Mutating a minibinder against a Clostridium acetyltransferase domain

The target, an N-acetyltransferase domain-containing protein from Clostridium, had this sequence: MIEYDRRYFDKREEKIIDTLLQVLEPMIPNVTVELFYESIRIVQLYEDDRLVVGFKILHEEKKVELNCIIIPLKVKPKGIGDRIISAFLEVDKEFDYSFYITNIVTHKWYEKLLNSGAEEYGENGLYIDSIKWKPVEQNWLK

The starting design was a minibinder of 64 residues: MTEEEAERRVRSFLRKLREGIATREELIENARLFLRFSPEELRALKAEVGGDAELSIDFELFAR

Structure prediction before any mutation:
């Protein structure tokens, strides 16, 4: 069940959250939504006390930054990150927002994203352009 | 705490993060350790832990 208090979010924010929850629900069914900071629009999705996804919505710059992602090993099919990225790209394009991933820890994942068309953004971050990005493992959907 | 002890604790927590089993409280408890190291040192520690996990964390959100 994926219910959260919508009174804290505007319609654009709701659409981003709802799109992401649709991707997560089949694999992580008990996700809850928190607004971590109201003034900075930092949204965090938790399974119980465990952080799964965190992102920053920067309305003035028309940007979304995925700054936390921690996927449990039990639900780690190859390409779950690609599904999350695709969800952000689809909904961010609807609002003409740019999408970034920041604070990447895992070098292999960083390189995979670069090889898929992402561009460097800061020290451990990547910009992902929906037109150029070609996920290497997209054919696993077959 | 010594630099060697701090490195051991960072490695241990990175392995826990790679497995996806880190609570909000654990992130808060460990965030300042990560901020003690330069980006180059952190890259070395992250590479040493290895793996292909899809993992991103903004430790500054949790630092006190």
């Amino acid at each position: 069940m994926i219910e959260y208090d919508r009174r804290y979010f505007d319609k654009r924010e709701e659409k981003i959250i709802d799109t992401l929850l649709q991707v997560l629900e089949p694999m992580i069914p008990n996700v809850t939504v928190e607004l971590f900071y109201e003034s900075i629009r930092i949204v965090q999705l938790y399974e119980d006390d465990r952080l799964v996804v965190g992102f920053k919505i920067l309305h003035e710059e028309k940007k979304v930054e995925l700054n936390c992602i921690i996927i449990p090993l039990k639900v780690k099919p190859k390409g779950i990150g690609d599904r999350i990225i695709s969800a952000f790209l689809e909904v961010d394009k609807e609002f003409d927002y740019s999408f970034y991933i920041t604070n990447i820890v895992t070098h292999k994942w960083y390189e995979k994203l670069l090889n898929s068309g992402a561009e460097e953004y800061g020290e451990n971050g990547l910009y992902i352009d929906s037109i150029k990005w070609k996920p290497v493992e997209q054919n696993w959907l077959k | 705490m010594t630099e060697e002890e701090a490195e051991r604790r960072v490695r241990s927590f990175l392995r826990k993060l790679r497995e996806g089993i880190a609570t909000r409280e654990e992130l808060i408890e460990n965030a300042r350790l990560f901020l003690r190291f330069s980006p180059e040192e952190l890259r070395a520690l992250k590479a040493e832990v290895g793996g292909d996990a899809e993992l991103s964390i903004d430790f500054e959100l949790f630092a006190r």

The site centred on the target's strand residues Asn67 to Ile71 and its loop from Thr102 to Thr106. Binder residues 54 to 57 formed a strand that made backbone hydrogen bonds with both stretches. The binder's first helix reached target Leu73, its second met Tyr46 and Leu51, and its third lay against Val105 and Glu123.

Every structure and every effect on binding described here was computed rather than measured. Each variant was made from, and compared with, the best design up to that point, called the parent sequence.

1. In the R24H variant, predicted recognition of the target was far poorer than in the parent sequence. Arg24, in the binder's second helix, had formed a salt bridge with target Glu34 and a hydrogen bond to Tyr46. Histidine is shorter and mostly uncharged, so losing the salt bridge may have mattered, but the variant had no reliable bound structure in which to check.

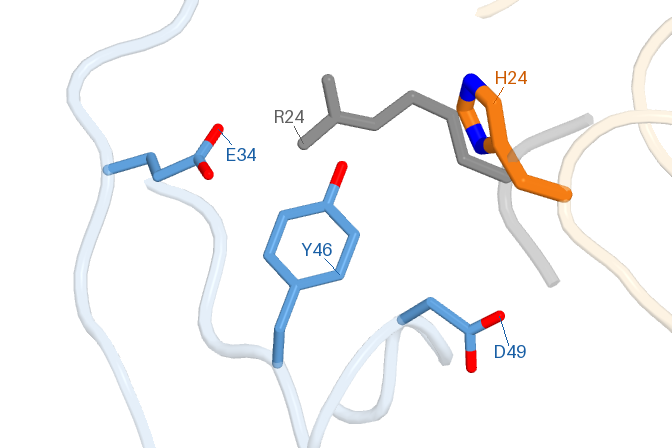
R24H near target Glu34, Tyr46 and Asp49, with the old side chain in gray, the new one in orange and target residues in blue. In every panel, a dashed line is a polar contact in that particular model; the text follows the consensus of the predictions, so the two can differ.

2. When R24H/E54I was introduced, predicted binding was greatly weakened, and the binder could not be placed with confidence. Glu54, in the binder's strand, had rested against target Trp109 and hydrogen-bonded to the backbone of Gly81, a bond isoleucine's side chain cannot make. Since R24H had done similar harm alone, this said little about Ile54 itself.

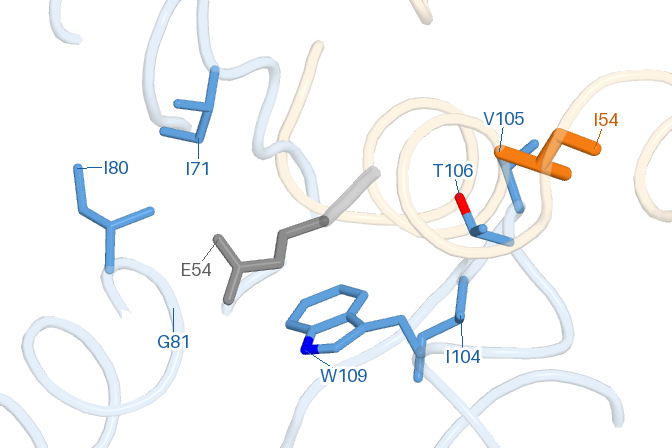
E54I, overlaid on the parent's pose, near target Ile71, Gly81 and Trp109.

3. After L55M, the binder was predicted to bind more loosely. Methionine kept this strand position's contacts with target Ile70 and Val105. Elsewhere, binder Ile57 gained contact with Val105, while Glu19 lost its backbone bond to target Leu73 and Asp58 stopped resting against target Asn67. The more flexible side chain may have seated the strand less well, though its own contacts offered no explanation.

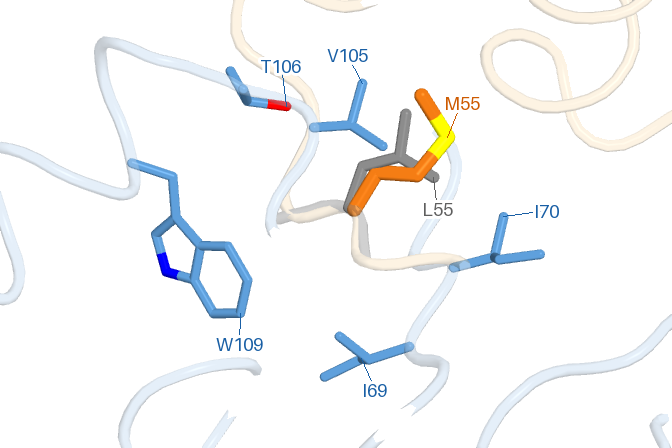
L55M beside target Ile70 and Val105.

4. Predicted affinity after G20F stood far below that of the parent sequence, and no dependable complex emerged. Gly20, in the loop after the binder's first helix, had only grazed target Arg50, Ile70, Ile71 and Pro72. There may have been no room for a ring, or the turn may have needed backbone angles that glycine adopts most easily.

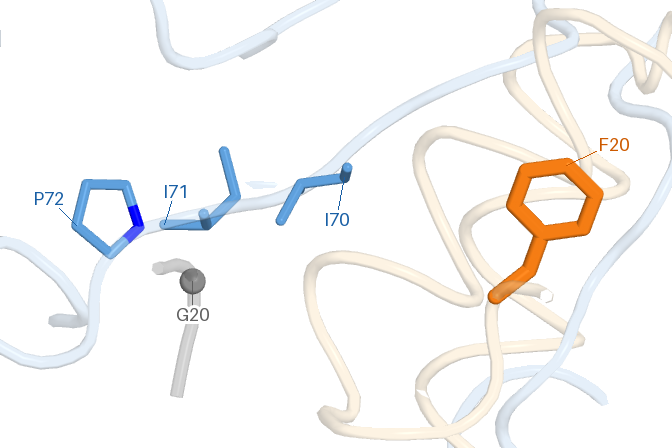
G20F, overlaid on the parent's pose, near target Ile70, Ile71 and Pro72.

5. Between R24H/K46N and the parent sequence, the predicted advantage went to the variant. His24 still lay against target Tyr46, though the salt bridge to Glu34 was gone. In the binder's third helix, Lys46 had simply leaned on target Val105, whereas Asn46 added hydrogen bonds to the Val105 backbone and to Thr106. Given the result for R24H alone, Asn46 appeared to make the difference alongside His24, perhaps by anchoring the helix to this loop. K46N was never tested by itself, and both mutations were carried forward.

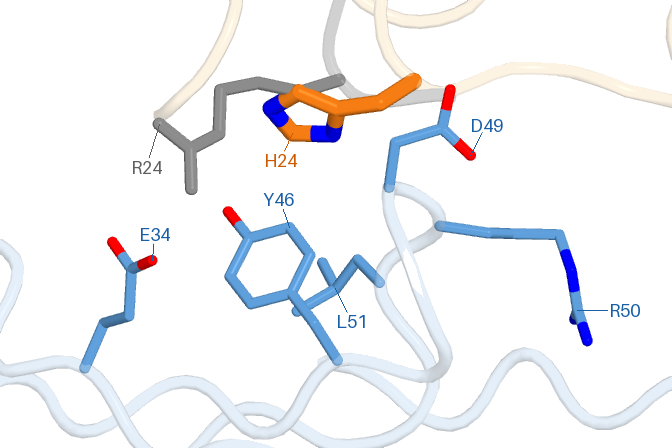
R24H near target Glu34, Tyr46, Asp49 and Leu51.

6. For E54K, the computed verdict was much weaker binding, with no trustworthy pose. In the new parent sequence, binder Glu54 formed a salt bridge with target Lys76 and touched Gly81 and Trp109, although it also sat near the like-charged Asp82. Reversing the charge probably set lysine against Lys76, beside a largely nonpolar patch.

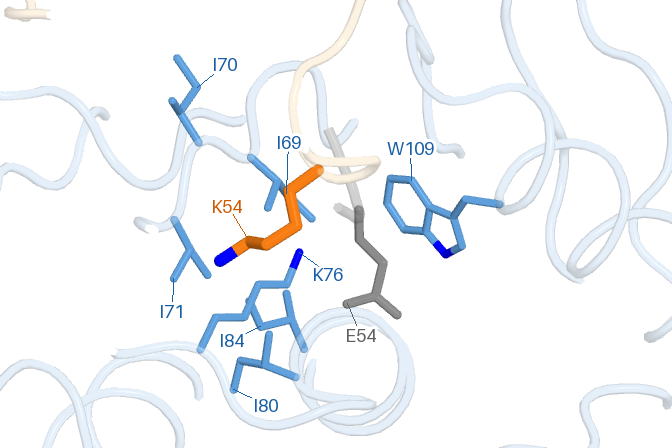
E54K, overlaid on the parent's pose, near target Ile69, Ile71, Lys76 and Trp109.

7. In the E54S variant, predicted recognition was poorer than in the parent sequence. Serine kept contact with target Trp109 but no longer reached Lys76 or Gly81, and binder Asp58 lost a salt bridge with target Lys56. A small polar side chain seemed to give up glutamate's interactions while offering little in exchange.

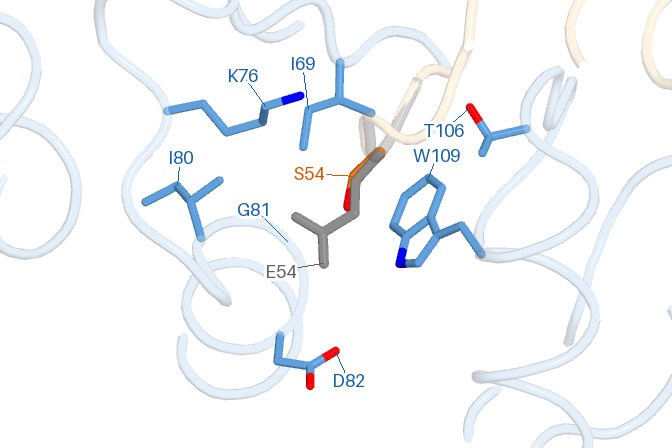
E54S near target Lys76, Gly81 and Trp109.

8. Introducing L14I/I57A sharply weakened predicted binding and left the binder's position uncertain. Leu14, in the binder's first helix, had only brushed target Val105, while Ile57 in the strand had pressed against target Ile70. Alanine would remove much of that nonpolar contact, and isoleucine suits a helix less well than leucine. Either could have been responsible.

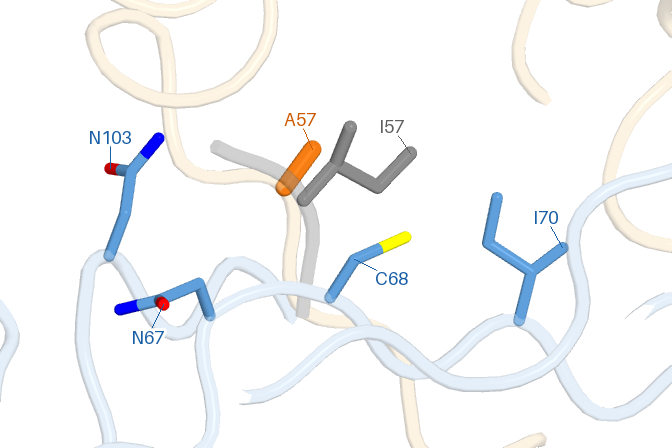
I57A near target Cys68, Ile70 and Asn103.

9. After R18N/L55H, the binder was expected to bind much more loosely. Arg18, in its first helix, had lain against target Leu73, which the shorter asparagine scarcely reached. His55 kept the strand's backbone bonds and touched target Ile70 and Ile71, but lost side-chain contact with Val105. Binder Asn46, Ser56 and Asp58 also lost polar contacts. A polar ring may have been a poor match for these greasy neighbours, but its effect could not be separated from that of Asn18.

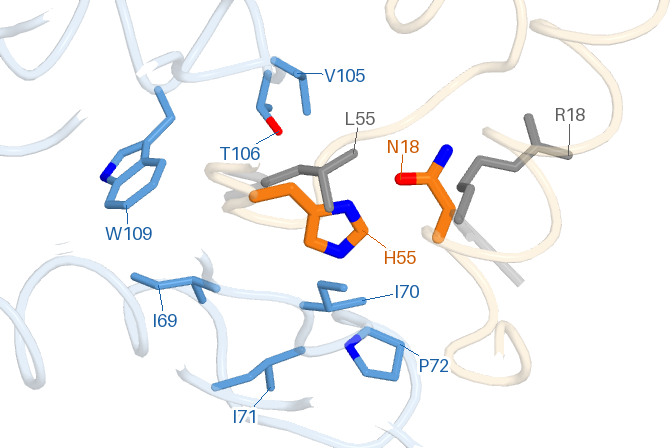
R18N/L55H near target Ile70, Ile71, Pro72 and Val105.

10. Predicted affinity after S56A stood about level with that of the parent sequence, which was retained. Ser56, midway along the binder's strand, had hydrogen-bonded to the backbones of target Asn67, Thr102 and Asn103. Alanine lost these bonds but kept the contact with Cys68 and the backbone pairing with Ile69. Small size apparently counted for more than the hydroxyl, whose bonds may only have repaid the cost of leaving water.

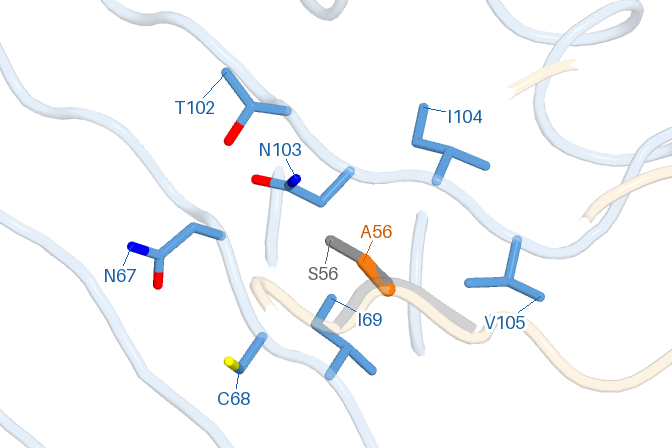
S56A among target Asn67, Cys68, Ile69, Thr102 and Asn103.

11. Between D58L and the parent sequence, the prediction strongly favored the parent, and the variant yielded no credible complex. Asp58, just past the binder's strand, had made a salt bridge with target Lys56 and a hydrogen bond to Asn67, while touching Asn103. Leucine is similar in shape but can form neither side-chain bond, which suggested that this spot needed a polar partner.

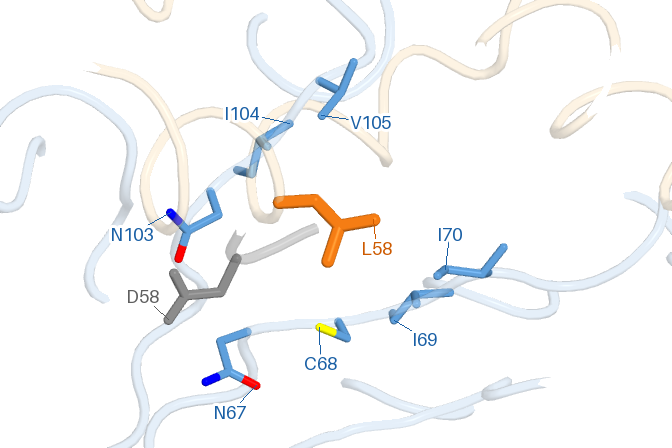
D58L, overlaid on the parent's pose, near target Asn67 and Asn103.

12. For S56D, the computed verdict was far weaker binding, and no convincing pose was found. Aspartate would place a larger, charged group where binder Ser56 had nestled against target Cys68 and the surrounding backbone. As alanine had been tolerated, crowding or a buried charge was a likelier cause than loss of the hydroxyl.

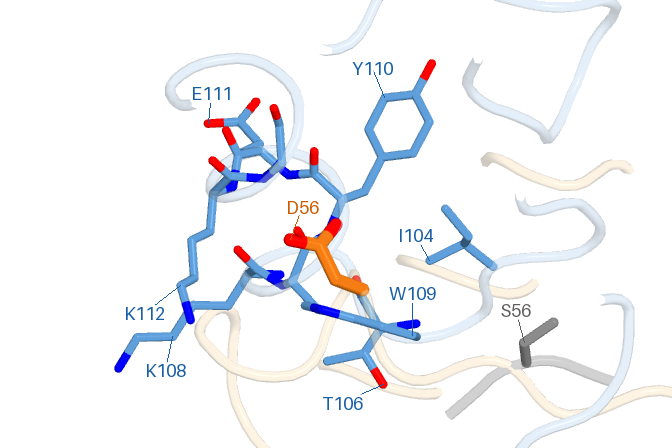
S56D, overlaid on the parent's pose, with target Ile104, Thr106, Trp109 and Tyr110.

13. In the P39R variant, predicted recognition was much poorer than in the parent sequence. Pro39, in the binder's third helix, had rested against target Glu123 and Asn124. Arginine touched Asn103 and Asn124 instead, forming no salt bridge with Glu123, and binder Asn46 lost its hydrogen bonds to target Val105 and Thr106. The compact, rigid proline may have helped position the whole helix.

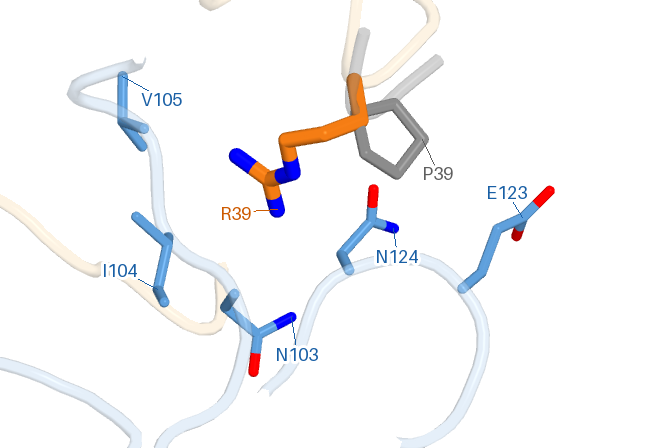
P39R near target Asn103, Glu123 and Asn124.

14. When L17A/L55G was introduced, predicted binding was severely weakened and the docking became unreliable. Leu17, in the binder's first helix, had lightly touched target Ile70, and Leu55 had lain against Ile70 and Val105. Both mutations stripped nonpolar bulk from the same patch, and glycine probably loosened the strand too. Their separate shares were unknown.

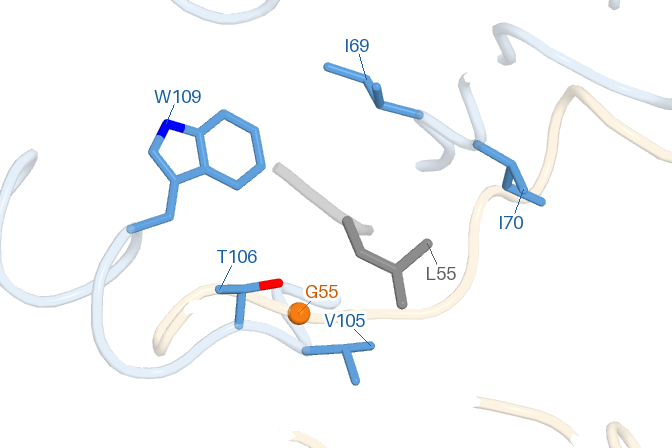
L55G, overlaid on the parent's pose, near target Ile70 and Val105.

15. After E54I, the binder was predicted to bind more tightly. Isoleucine gave up the salt bridge to target Lys76 and the hydrogen bond to Gly81, but escaped the repulsion from Asp82. It settled against Ile69, Ile71 and Trp109 and paired its backbone with Ile71, suggesting that a nonpolar, strand-favoring residue suited this pocket. Binder His24 gained a hydrogen bond to target Tyr46, while Asn46 lost its bonds to the target loop, so those were evidently dispensable here. The same mutation had been in variant 2, which lacked K46N. This time it was carried forward.

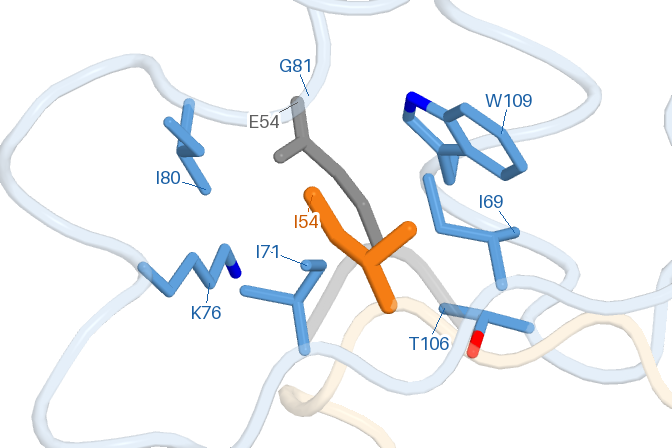
E54I among target Ile69, Ile71, Lys76 and Trp109.

16. Predicted affinity after D52P stood far below that of the parent sequence. Asp52, in the loop leading into the binder's strand, had touched target Leu73 and hydrogen-bonded to Lys76 through its backbone. Proline met Ile70 instead. Binder Ala53 traded its bond to target Thr106 for backbone pairing with Ile71, and Ser56 lost its bond to target Asn103. Proline's constrained backbone seemed to have shifted the entry to the strand.

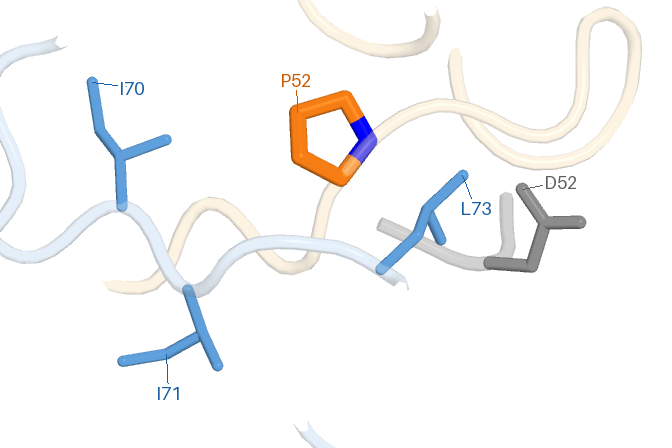
D52P, with the old binder overlaid on the new pose, near target Ile70, Ile71 and Leu73.

17. Between N46H/I57Y and the parent sequence, the predicted advantage went to the parent by a wide margin. Binder His46 kept contact with target Val105 and added Thr106. Tyr57 preserved the backbone pairing with target Asn103 but lay against Cys68 instead of Ile70, and binder Ser56 lost contact with target Ile104. The ring may have been too bulky for isoleucine's place, although His46 could also have contributed.

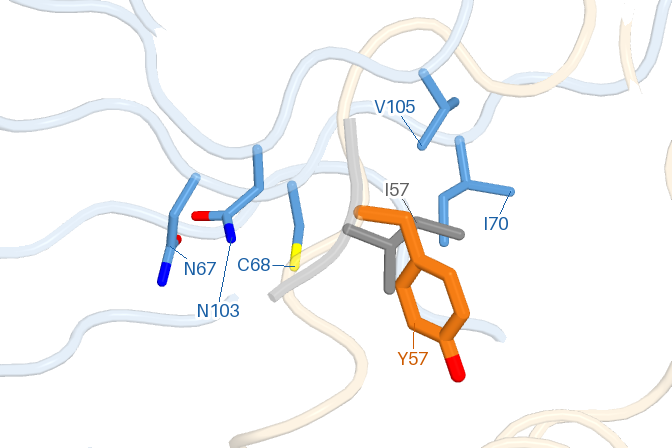
I57Y near target Cys68, Ile70 and Asn103.

18. For L61R, the computed verdict was improved binding. Leu61, in the binder's tail, had lain against target Phe36, Tyr37 and Ile42. Arginine kept Phe36 and Ile42 and added hydrogen bonds to Gln44 and Asn67, despite approaching the target's positive Lys56. Binder Phe62 also gained contact with Gln44. Arginine's nonpolar stem and polar tip seemed well matched to this mixed surface, and the mutation was kept.

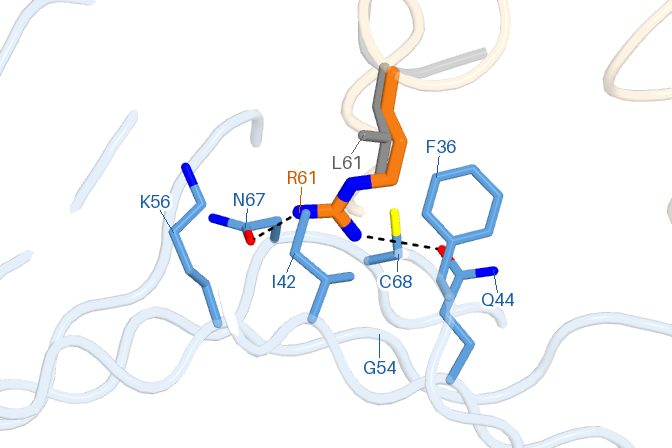
L61R near target Phe36, Ile42, Gln44, Lys56 and Asn67.

The best design overall was R24H/K46N/E54I/L61R, which had a confidently modelled interface and far better predicted binding than the start: MTEEEAERRVRSFLRKLREGIATHEELIENARLFLRFSPEELRALNAEVGGDAILSIDFERFAR

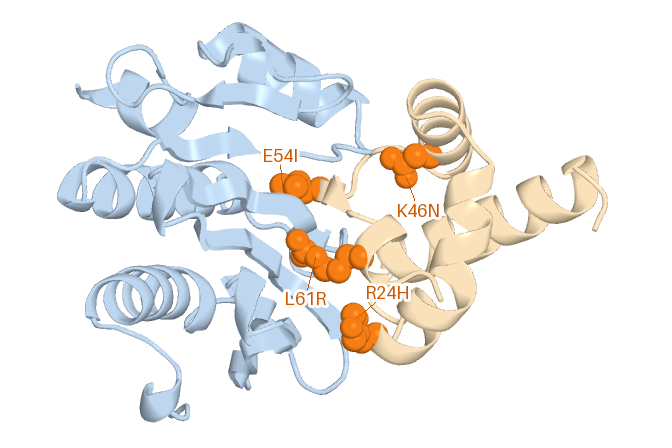
The final complex, with the target in pale blue, the binder in pale orange and the side chains that differ from the start as orange spheres.

The predictions favored a binder whose strand paired with the target's backbone along Asn67 to Ile71 and Asn103 to Thr106. That strand did best with isoleucine at 54 against target Ile69, Ile71 and Trp109, leucine at 55 against Ile70, and a small, uncharged serine or alanine at 56. Isoleucine at 57 also met target Ile70, though it was only ever replaced alongside another mutation.

Beyond the strand, the predictions favored Asp58 near target Asn67, and Arg61 spanning the nonpolar Phe36 and Ile42 and the polar Gln44 and Asn67. Asn46 in the binder sat well against target Val105, and His24 was favorable only in its company. They argued against lysine or serine at 54, methionine at 55, aspartate at 56 and leucine at 58, and against disturbing the binder's likely shape-setting positions with a bulky ring at Gly20, arginine at Pro39 or proline at Asp52.